Student: The target is a DUF951 domain-containing protein from Chloroflexota.

Target sequence: MLPDLDLNDVIRMRKPHPCGGYEWRVVRLGADIGLVCLTCGRRIMLDRRSLRNRMKTIVSKAEANDAQE

Starting nanobody sequence: EVQLVESGGGLVQPGGSLTLSCAASGFTISGGYLAWYRQAPGKKRELVAGIAGKGIAEYMDSVKGRFTISRDNAKNSVYLQMNSLRAEDTAVYYCAAFRLGGSFRKYWGQGTLVTVSS

The two are predicted to dock like this:
Amino acid sequence: MLPDLDLNDVIRMRKPHPCGGYEWRVVRLGADIGLVCLTCGRRIMLDRRSLRNRMKTIVSKAEANDAQE
Amino acid sequence: EVQLVESGGGLVQPGGSLTLSCAASGFTISGGYLAWYRQAPGKKRELVAGIAGKGIAEYMDSVKGRFTISRDNAKNSVYLQMNSLRAEDTAVYYCAAFRLGGSFRKYWGQGTLVTVSS
């Protein structure tokens, strides 16, 4: 089962998008997960199994964070 | 030193307009993901609008058609044009910049208050 994802979490994929970007923002939660590439703006929908196989890590949680530097 | 400085907030009547500006220093915004967030009292911070490094913009549903995010790489700045403002848009608005790639980083501004009230 995937880690708990929240809207606006930023994840890093194992492989880059053709544009070269690795980071994606969660824009939809449901049976399928909506993601937007932060480099080029492309949107994709992945089922949870596909996302589990492609996701490397969550790089930023959407909740209040103290990572401002 | 990286800084993001928001400006343009204020008091405005419902139906009015404001333009928020965010000037970045200490890094170049080209290629980065830029966004405006807002936080109303007692509520969670929420993404209002984002603009990818290649210029594709995205918006939360409640602001689509009313708000426009844009970037000016020459001025190292990002903007939020807010039209048809409603009381529900009242919040502190924060500029955010994301450095992408191997060393992901998020930077935040100090915030600018927008009050929509008659």

All structures here, and all verdicts on whether a change helps, harms or preserves binding, are computed rather than measured.

Numbering each chain sequentially, what does K54->R in the nanobody's CDR2 do?

Tutor: The modelled interface stays about the same. K54 lies against the target's C40, and its backbone hydrogen-bonds to the backbone of target T39. Arginine, also long, flexible and positive, does both as well. The starting design remains the parent, the best so far on which each mutant is built.

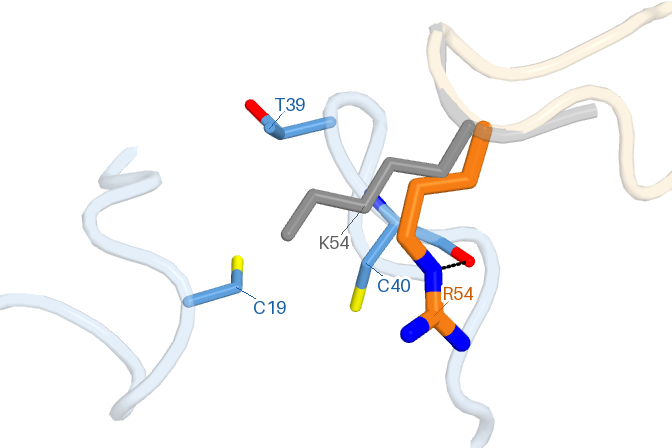
K54->R beside target C19, T39 and C40, with the old side chain gray, the new one orange and target residues blue. Only one of the repeated predictions is pictured each time, with dashes for its possible hydrogen bonds; the text counts only contacts that most of the models share.

Student: What about an aromatic ring there, K54->F?

Tutor: The modelled interface deteriorates. The mutant cannot be placed reliably on the target, so the fate of the contacts with target T39 and C40 is unclear. A rigid ring may fit poorly where a flexible chain can bend aside.

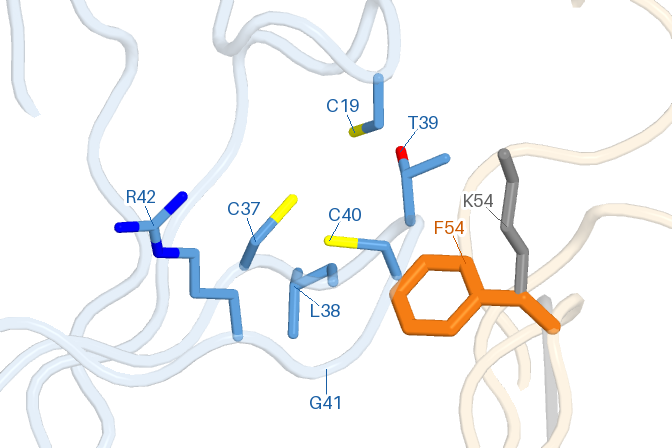
K54->F laid onto the parent's pose, near target C19 and the stretch from C37 to R42.

Student: And K54->W?

Tutor: Here the modelled interface deteriorates sharply, again with no dependable binding geometry. Arginine is tolerated, phenylalanine costs something and the larger tryptophan costs more, which suggests that rigid bulk is the trouble, perhaps along with the lost charge. K54 stays.

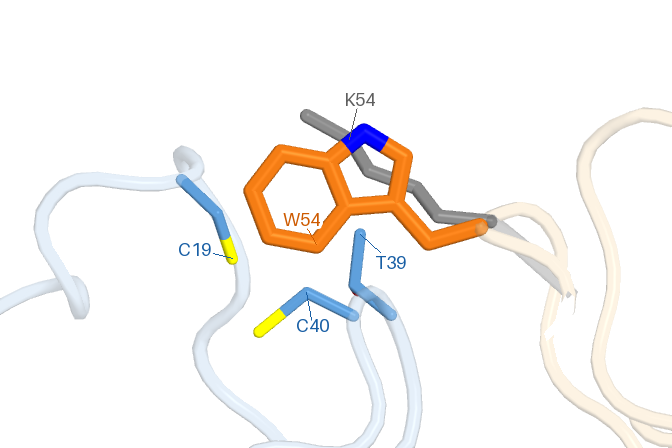
K54->W superimposed on the parent's pose, with target C19, T39 and C40.

Student: How does the neighbouring mutation G53->V fare?

Tutor: It improves the modelled interface. Glycine offers only backbone hydrogen bonds to the main chain of target L38 and T39. Valine keeps these and adds side-chain packing against T39, although the nanobody's L100 loses its own contact with that residue. A compact, branched side chain probably fills spare room, and may also steady the loop. This mutant becomes the parent.

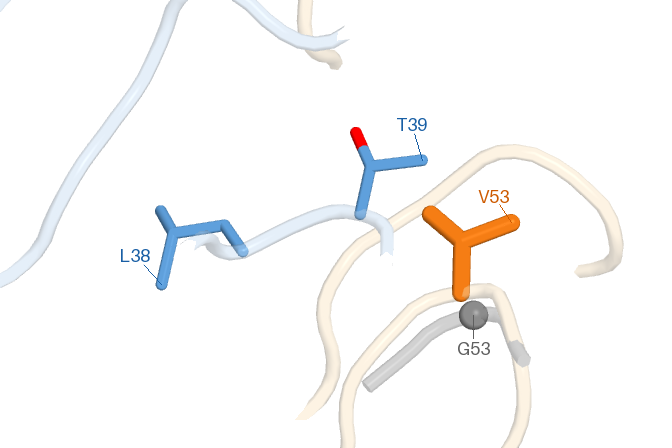
G53->V next to target L38 and T39.

Student: In CDR3, what comes of K106->M together with Y107->N?

Tutor: A large deterioration of the modelled interface. In the parent, K106 hydrogen-bonds to target S60 and Y107 rests against target Q68, whereas the mutant's placement is uncertain. Methionine cannot donate lysine's hydrogen bond and asparagine lacks the broad ring, so either mutation could be responsible.

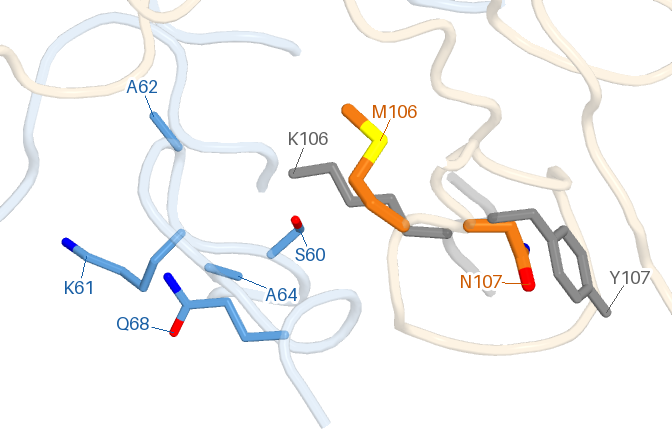
K106->M and Y107->N with target S60, K61, A64 and Q68.

Student: Suppose I56->L in CDR2 is paired with F104->L in CDR3.

Tutor: With that pair, the modelled interface deteriorates. L56 touches target G41 just as isoleucine does. But where F104 spreads across target V10, E23, V59 and S60, L104 reaches only V59, and the nanobody's F98 also leaves target L38. The shrunken contact at 104 is the likelier cause, though the mutations are not separated here.

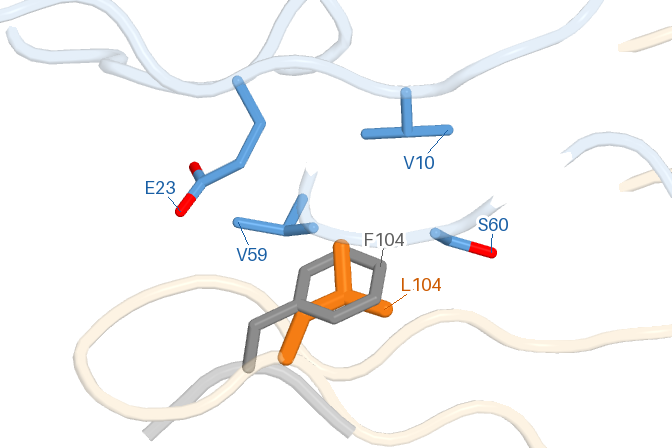
F104->L among target V10, E23, V59 and S60.

Student: What happens with V53->D?

Tutor: The modelled interface deteriorates, so valine is retained. Aspartate keeps the backbone hydrogen bond to target T39, but loses both the one to target L38 and the packing on T39. A carboxylate is costly to pull out of water, and this spot seems to prefer a nonpolar group.

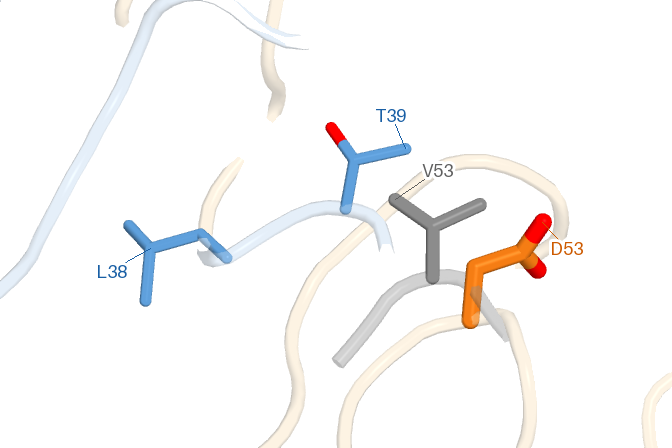
V53->D alongside target L38 and T39.

Student: And R105->S with Y107->G, both in CDR3?

Tutor: This mutant's modelled interface deteriorates too. Neither arginine nor serine at 105 has a lasting contact with the target. Glycine at 107 gives up the packing against target Q68, and the nanobody's F98 comes away from target L38. A looser loop could contribute, but neither mutation can be singled out.

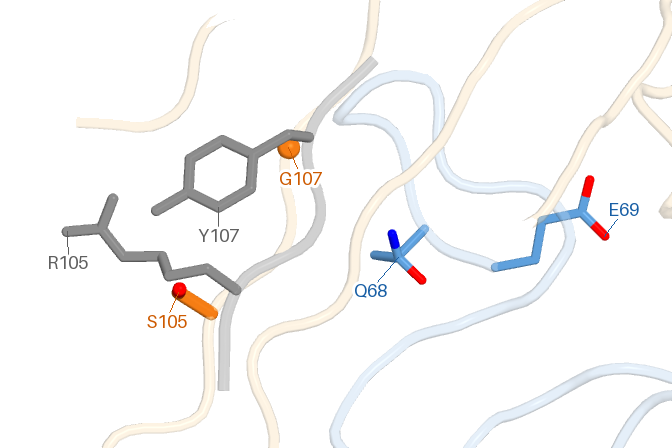
R105->S and Y107->G near target Q68 and E69.

Student: What does E58->M do in CDR2?

Tutor: It leaves the modelled interface about level with the parent's. E58 forms salt bridges with target R25 and R43 and touches target V36. Methionine keeps only the V36 contact, and the contact of nanobody F98 with target L38 goes. The bridges may earn little more than the cost of stripping water from their charges. The parent keeps E58.

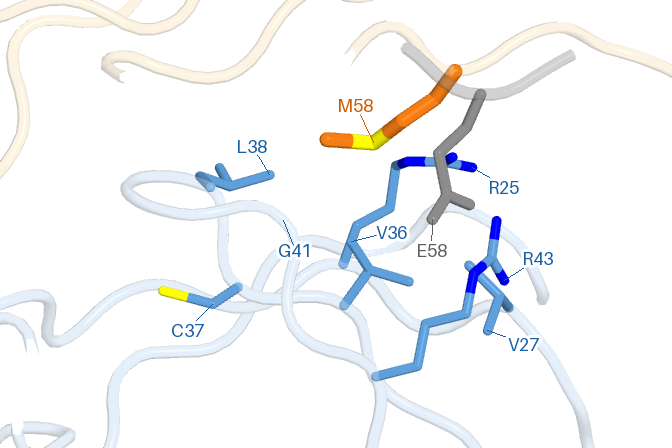
E58->M facing target R25, V36 and R43.

Student: How about K106->R on its own?

Tutor: Again the modelled interface holds steady. Arginine preserves the hydrogen bond to target S60 and adds bonds to the backbone of target K61 and A64, while nanobody F98 loses target L38. Extra hydrogen bonds need not bring a net gain, perhaps because they replace bonds to water. Lysine stays.

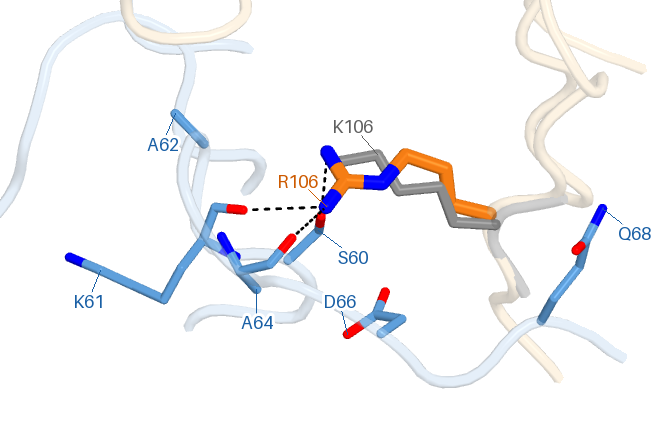
K106->R with target S60, K61 and A64.

Student: What is the result of Y33->L in CDR1 combined with Y107->F?

Tutor: The modelled interface deteriorates severely. The parent's Y33 hydrogen-bonds to target R25 and leans on target L38, and its Y107 meets target Q68. The mutant has no trustworthy arrangement to compare. Leucine removes a ring while phenylalanine removes only a hydroxyl, so position 33 is the natural suspect, though that is an inference.

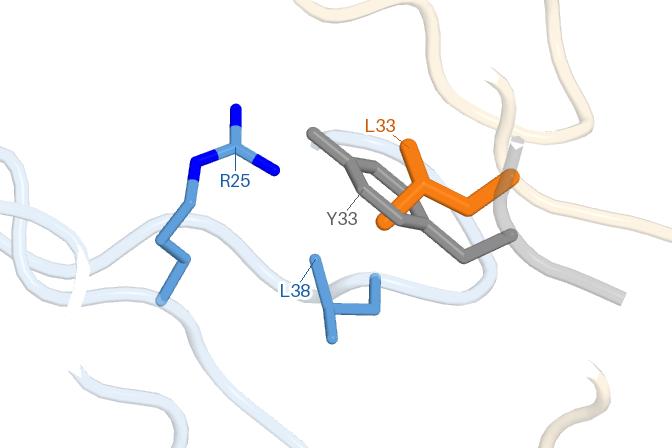
Y33->L beside target R25 and L38.

Student: And Y33->F alone?

Tutor: The modelled interface is essentially unchanged. Phenylalanine loses the hydrogen bond to target R25 but still covers target L38. The hydroxyl therefore looks dispensable, and the ring is probably the useful part. The parent still carries tyrosine.

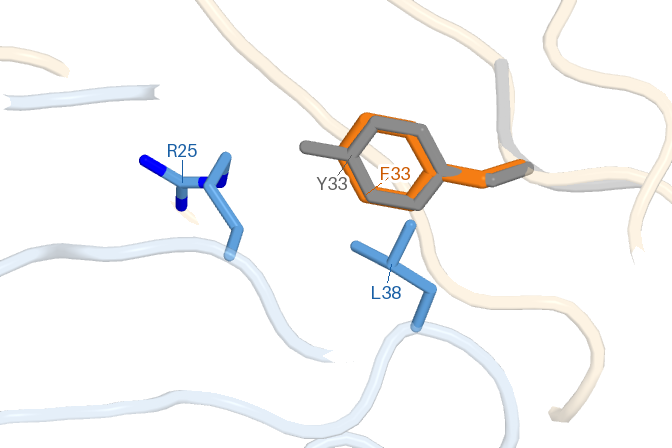
Y33->F with target R25 and L38.

Student: Back in CDR2, what follows from A52->D?

Tutor: A steep deterioration in the modelled interface. Alanine sits against target C40, right beside the nanobody segment that pairs with the target's backbone. With aspartate, the prediction settles on no reliable pose. There may be too little room for a larger side chain, or too little water for a charge.

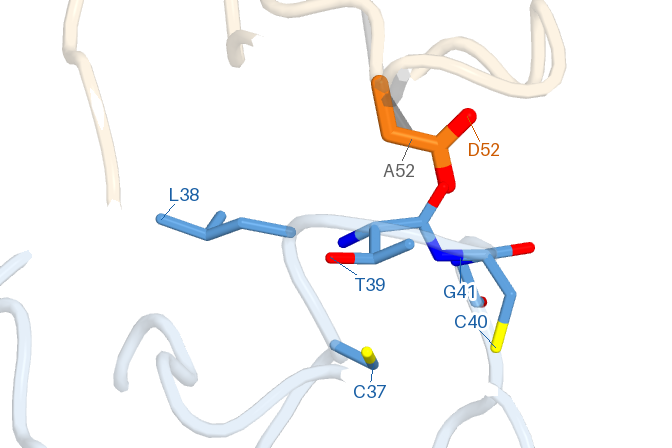
A52->D laid onto the parent's pose, along target C37 to G41.

Student: What about I56->L together with Y107->H?

Tutor: The modelled interface improves, and both mutations pass into the new parent. L56 keeps the contact with target G41, while H107 gives up target Q68 and finds no regular partner. Elsewhere, the nanobody's framework K44 gains packing against target N65, D66 and A67, and its F98 leaves target L38. The contacts at the mutated positions do not explain the gain, and neither mutation can claim it alone. Still, leucine is evidently acceptable at 56, which adds to the suspicion of F104->L in the earlier pair.

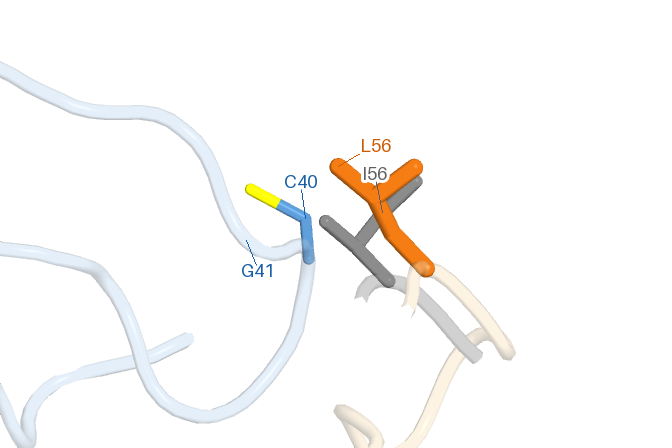
I56->L next to target C40 and G41.

Student: From that parent, how does L100->R in CDR3 do?

Tutor: The modelled interface deteriorates greatly. L100 nestles against target E23 and L38, and the arginine mutant cannot be positioned with confidence. One might expect a salt bridge to E23, but a nearby acid is no guarantee. This site appears to need compact, nonpolar packing.

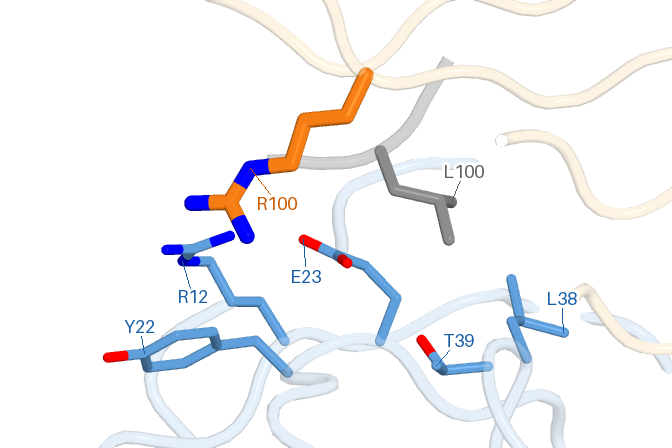
L100->R among target R12, Y22, E23 and L38.

Student: And L56->G with L100->I?

Tutor: Together they make the modelled interface deteriorate. L56 packs against target G41, whereas glycine only grazes C40 and G41. I100 retains leucine's contacts with target E23 and L38, yet the adjacent G101 loses its backbone hydrogen bond to E23. In CDR2, K54 loses target C40 while A52 gains target T39. Either the missing side chain at 56 or the altered branching at 100 could be to blame.

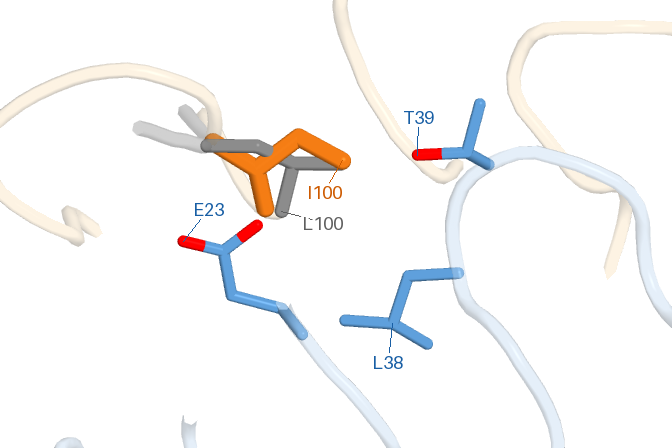
L100->I beside target E23, L38 and T39.

Student: What does F104->M give?

Tutor: A modelled interface that deteriorates by a wide margin. In this parent, F104 touches target V10, V59 and S60. Methionine holds the valines but loses S60, and nanobody K44 lets go of target N65, D66 and A67. As a single mutation, this is good evidence that hydrophobicity alone is insufficient. The flat, rigid ring probably matches this strand surface better than a flexible chain.

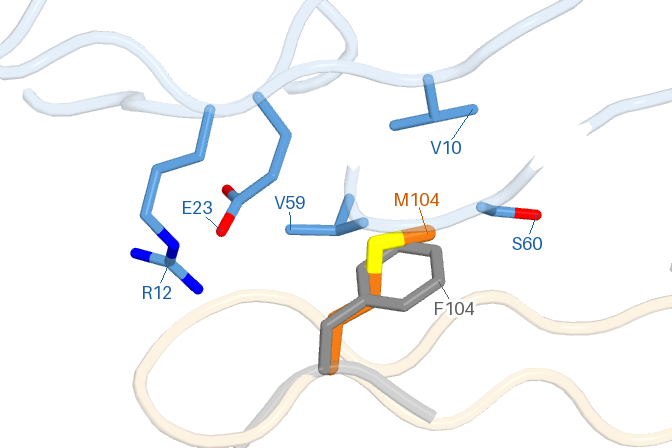
F104->M with target V10, V59 and S60.

Student: How does Y33->W turn out?

Tutor: The modelled interface improves, making this mutant the parent. Y33 by now contacts only target L38, while tryptophan covers both R25 and L38, and nanobody L56 picks up target C40. A broad ring can lie against an arginine as well as a leucine. That fits the neutral phenylalanine result, since aromatic surface seems to count for more here than a hydroxyl.

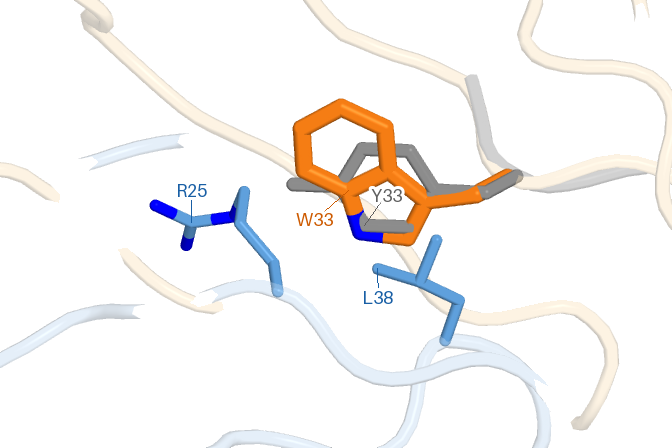
Y33->W against target R25 and L38.

Student: What about L56->P with G102->D in CDR3?

Tutor: The modelled interface deteriorates. Proline keeps the contacts with target C40 and G41, and D102 forms a salt bridge with target R12, which glycine hardly reaches. Nanobody F104 also gains target E23, but K44 loses target N65, D66 and A67. Adding a proline and replacing a glycine both restrict the backbone, so strain in either loop might outweigh the new bridge.

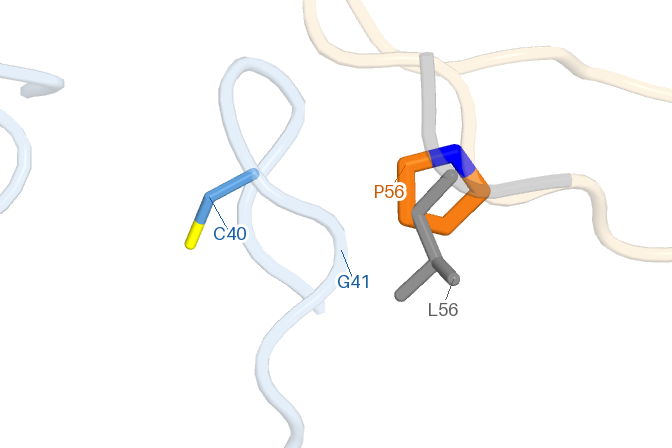
L56->P near target C40 and G41.

Student: Which design comes out best overall?

Tutor: The one carrying Y33->W, G53->V, I56->L and Y107->H. Its modelled interface is greatly improved over the start, and its pose is predicted with confidence.

Its sequence is: EVQLVESGGGLVQPGGSLTLSCAASGFTISGGWLAWYRQAPGKKRELVAGIAVKGLAEYMDSVKGRFTISRDNAKNSVYLQMNSLRAEDTAVYYCAAFRLGGSFRKHWGQGTLVTVSS

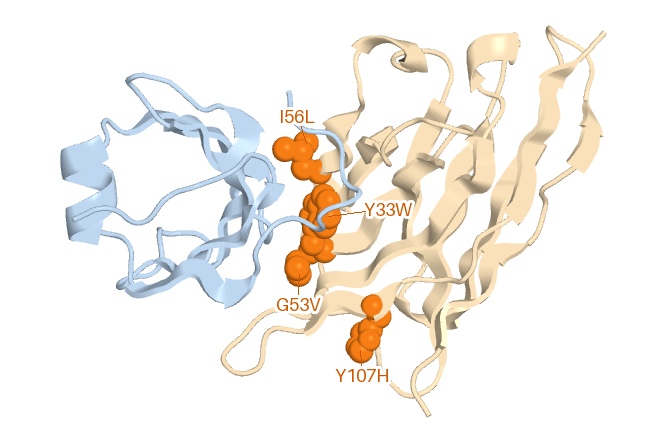
The whole final complex, with the target pale blue, the nanobody pale orange and the side chains that differ from the start as orange spheres.

Student: So what does this target want from a binder?

Tutor: The predictions favor a CDR2 whose backbone at 53 and 54 pairs with the target's loop at L38 and T39. Around that pairing they favor a small alanine at 52, a nonpolar valine at 53, a flexible lysine or arginine at 54 and an aliphatic side chain at 56. Elsewhere on the nanobody, they favor a broad aromatic at 33 over target R25 and L38, leucine at 100 against target E23 and L38, and phenylalanine at 104 on target V10, V59 and S60.

Polar contacts complete the final model. Nanobody E58 pairs with target R25 and R43, though methionine does about as well. Nanobody K106 engages target S60, K61 and E63, with arginine an acceptable substitute, and framework K44 and R45 hold the target's A64 to A67. Histidine at 107 is supported only in company with L56.

The predictions argue against aspartate at nanobody positions 52 or 53, aromatic bulk at 54, arginine at 100 and loss of the ring at 104. On the whole, they reward well-fitted packing more than extra hydrogen bonds or salt bridges.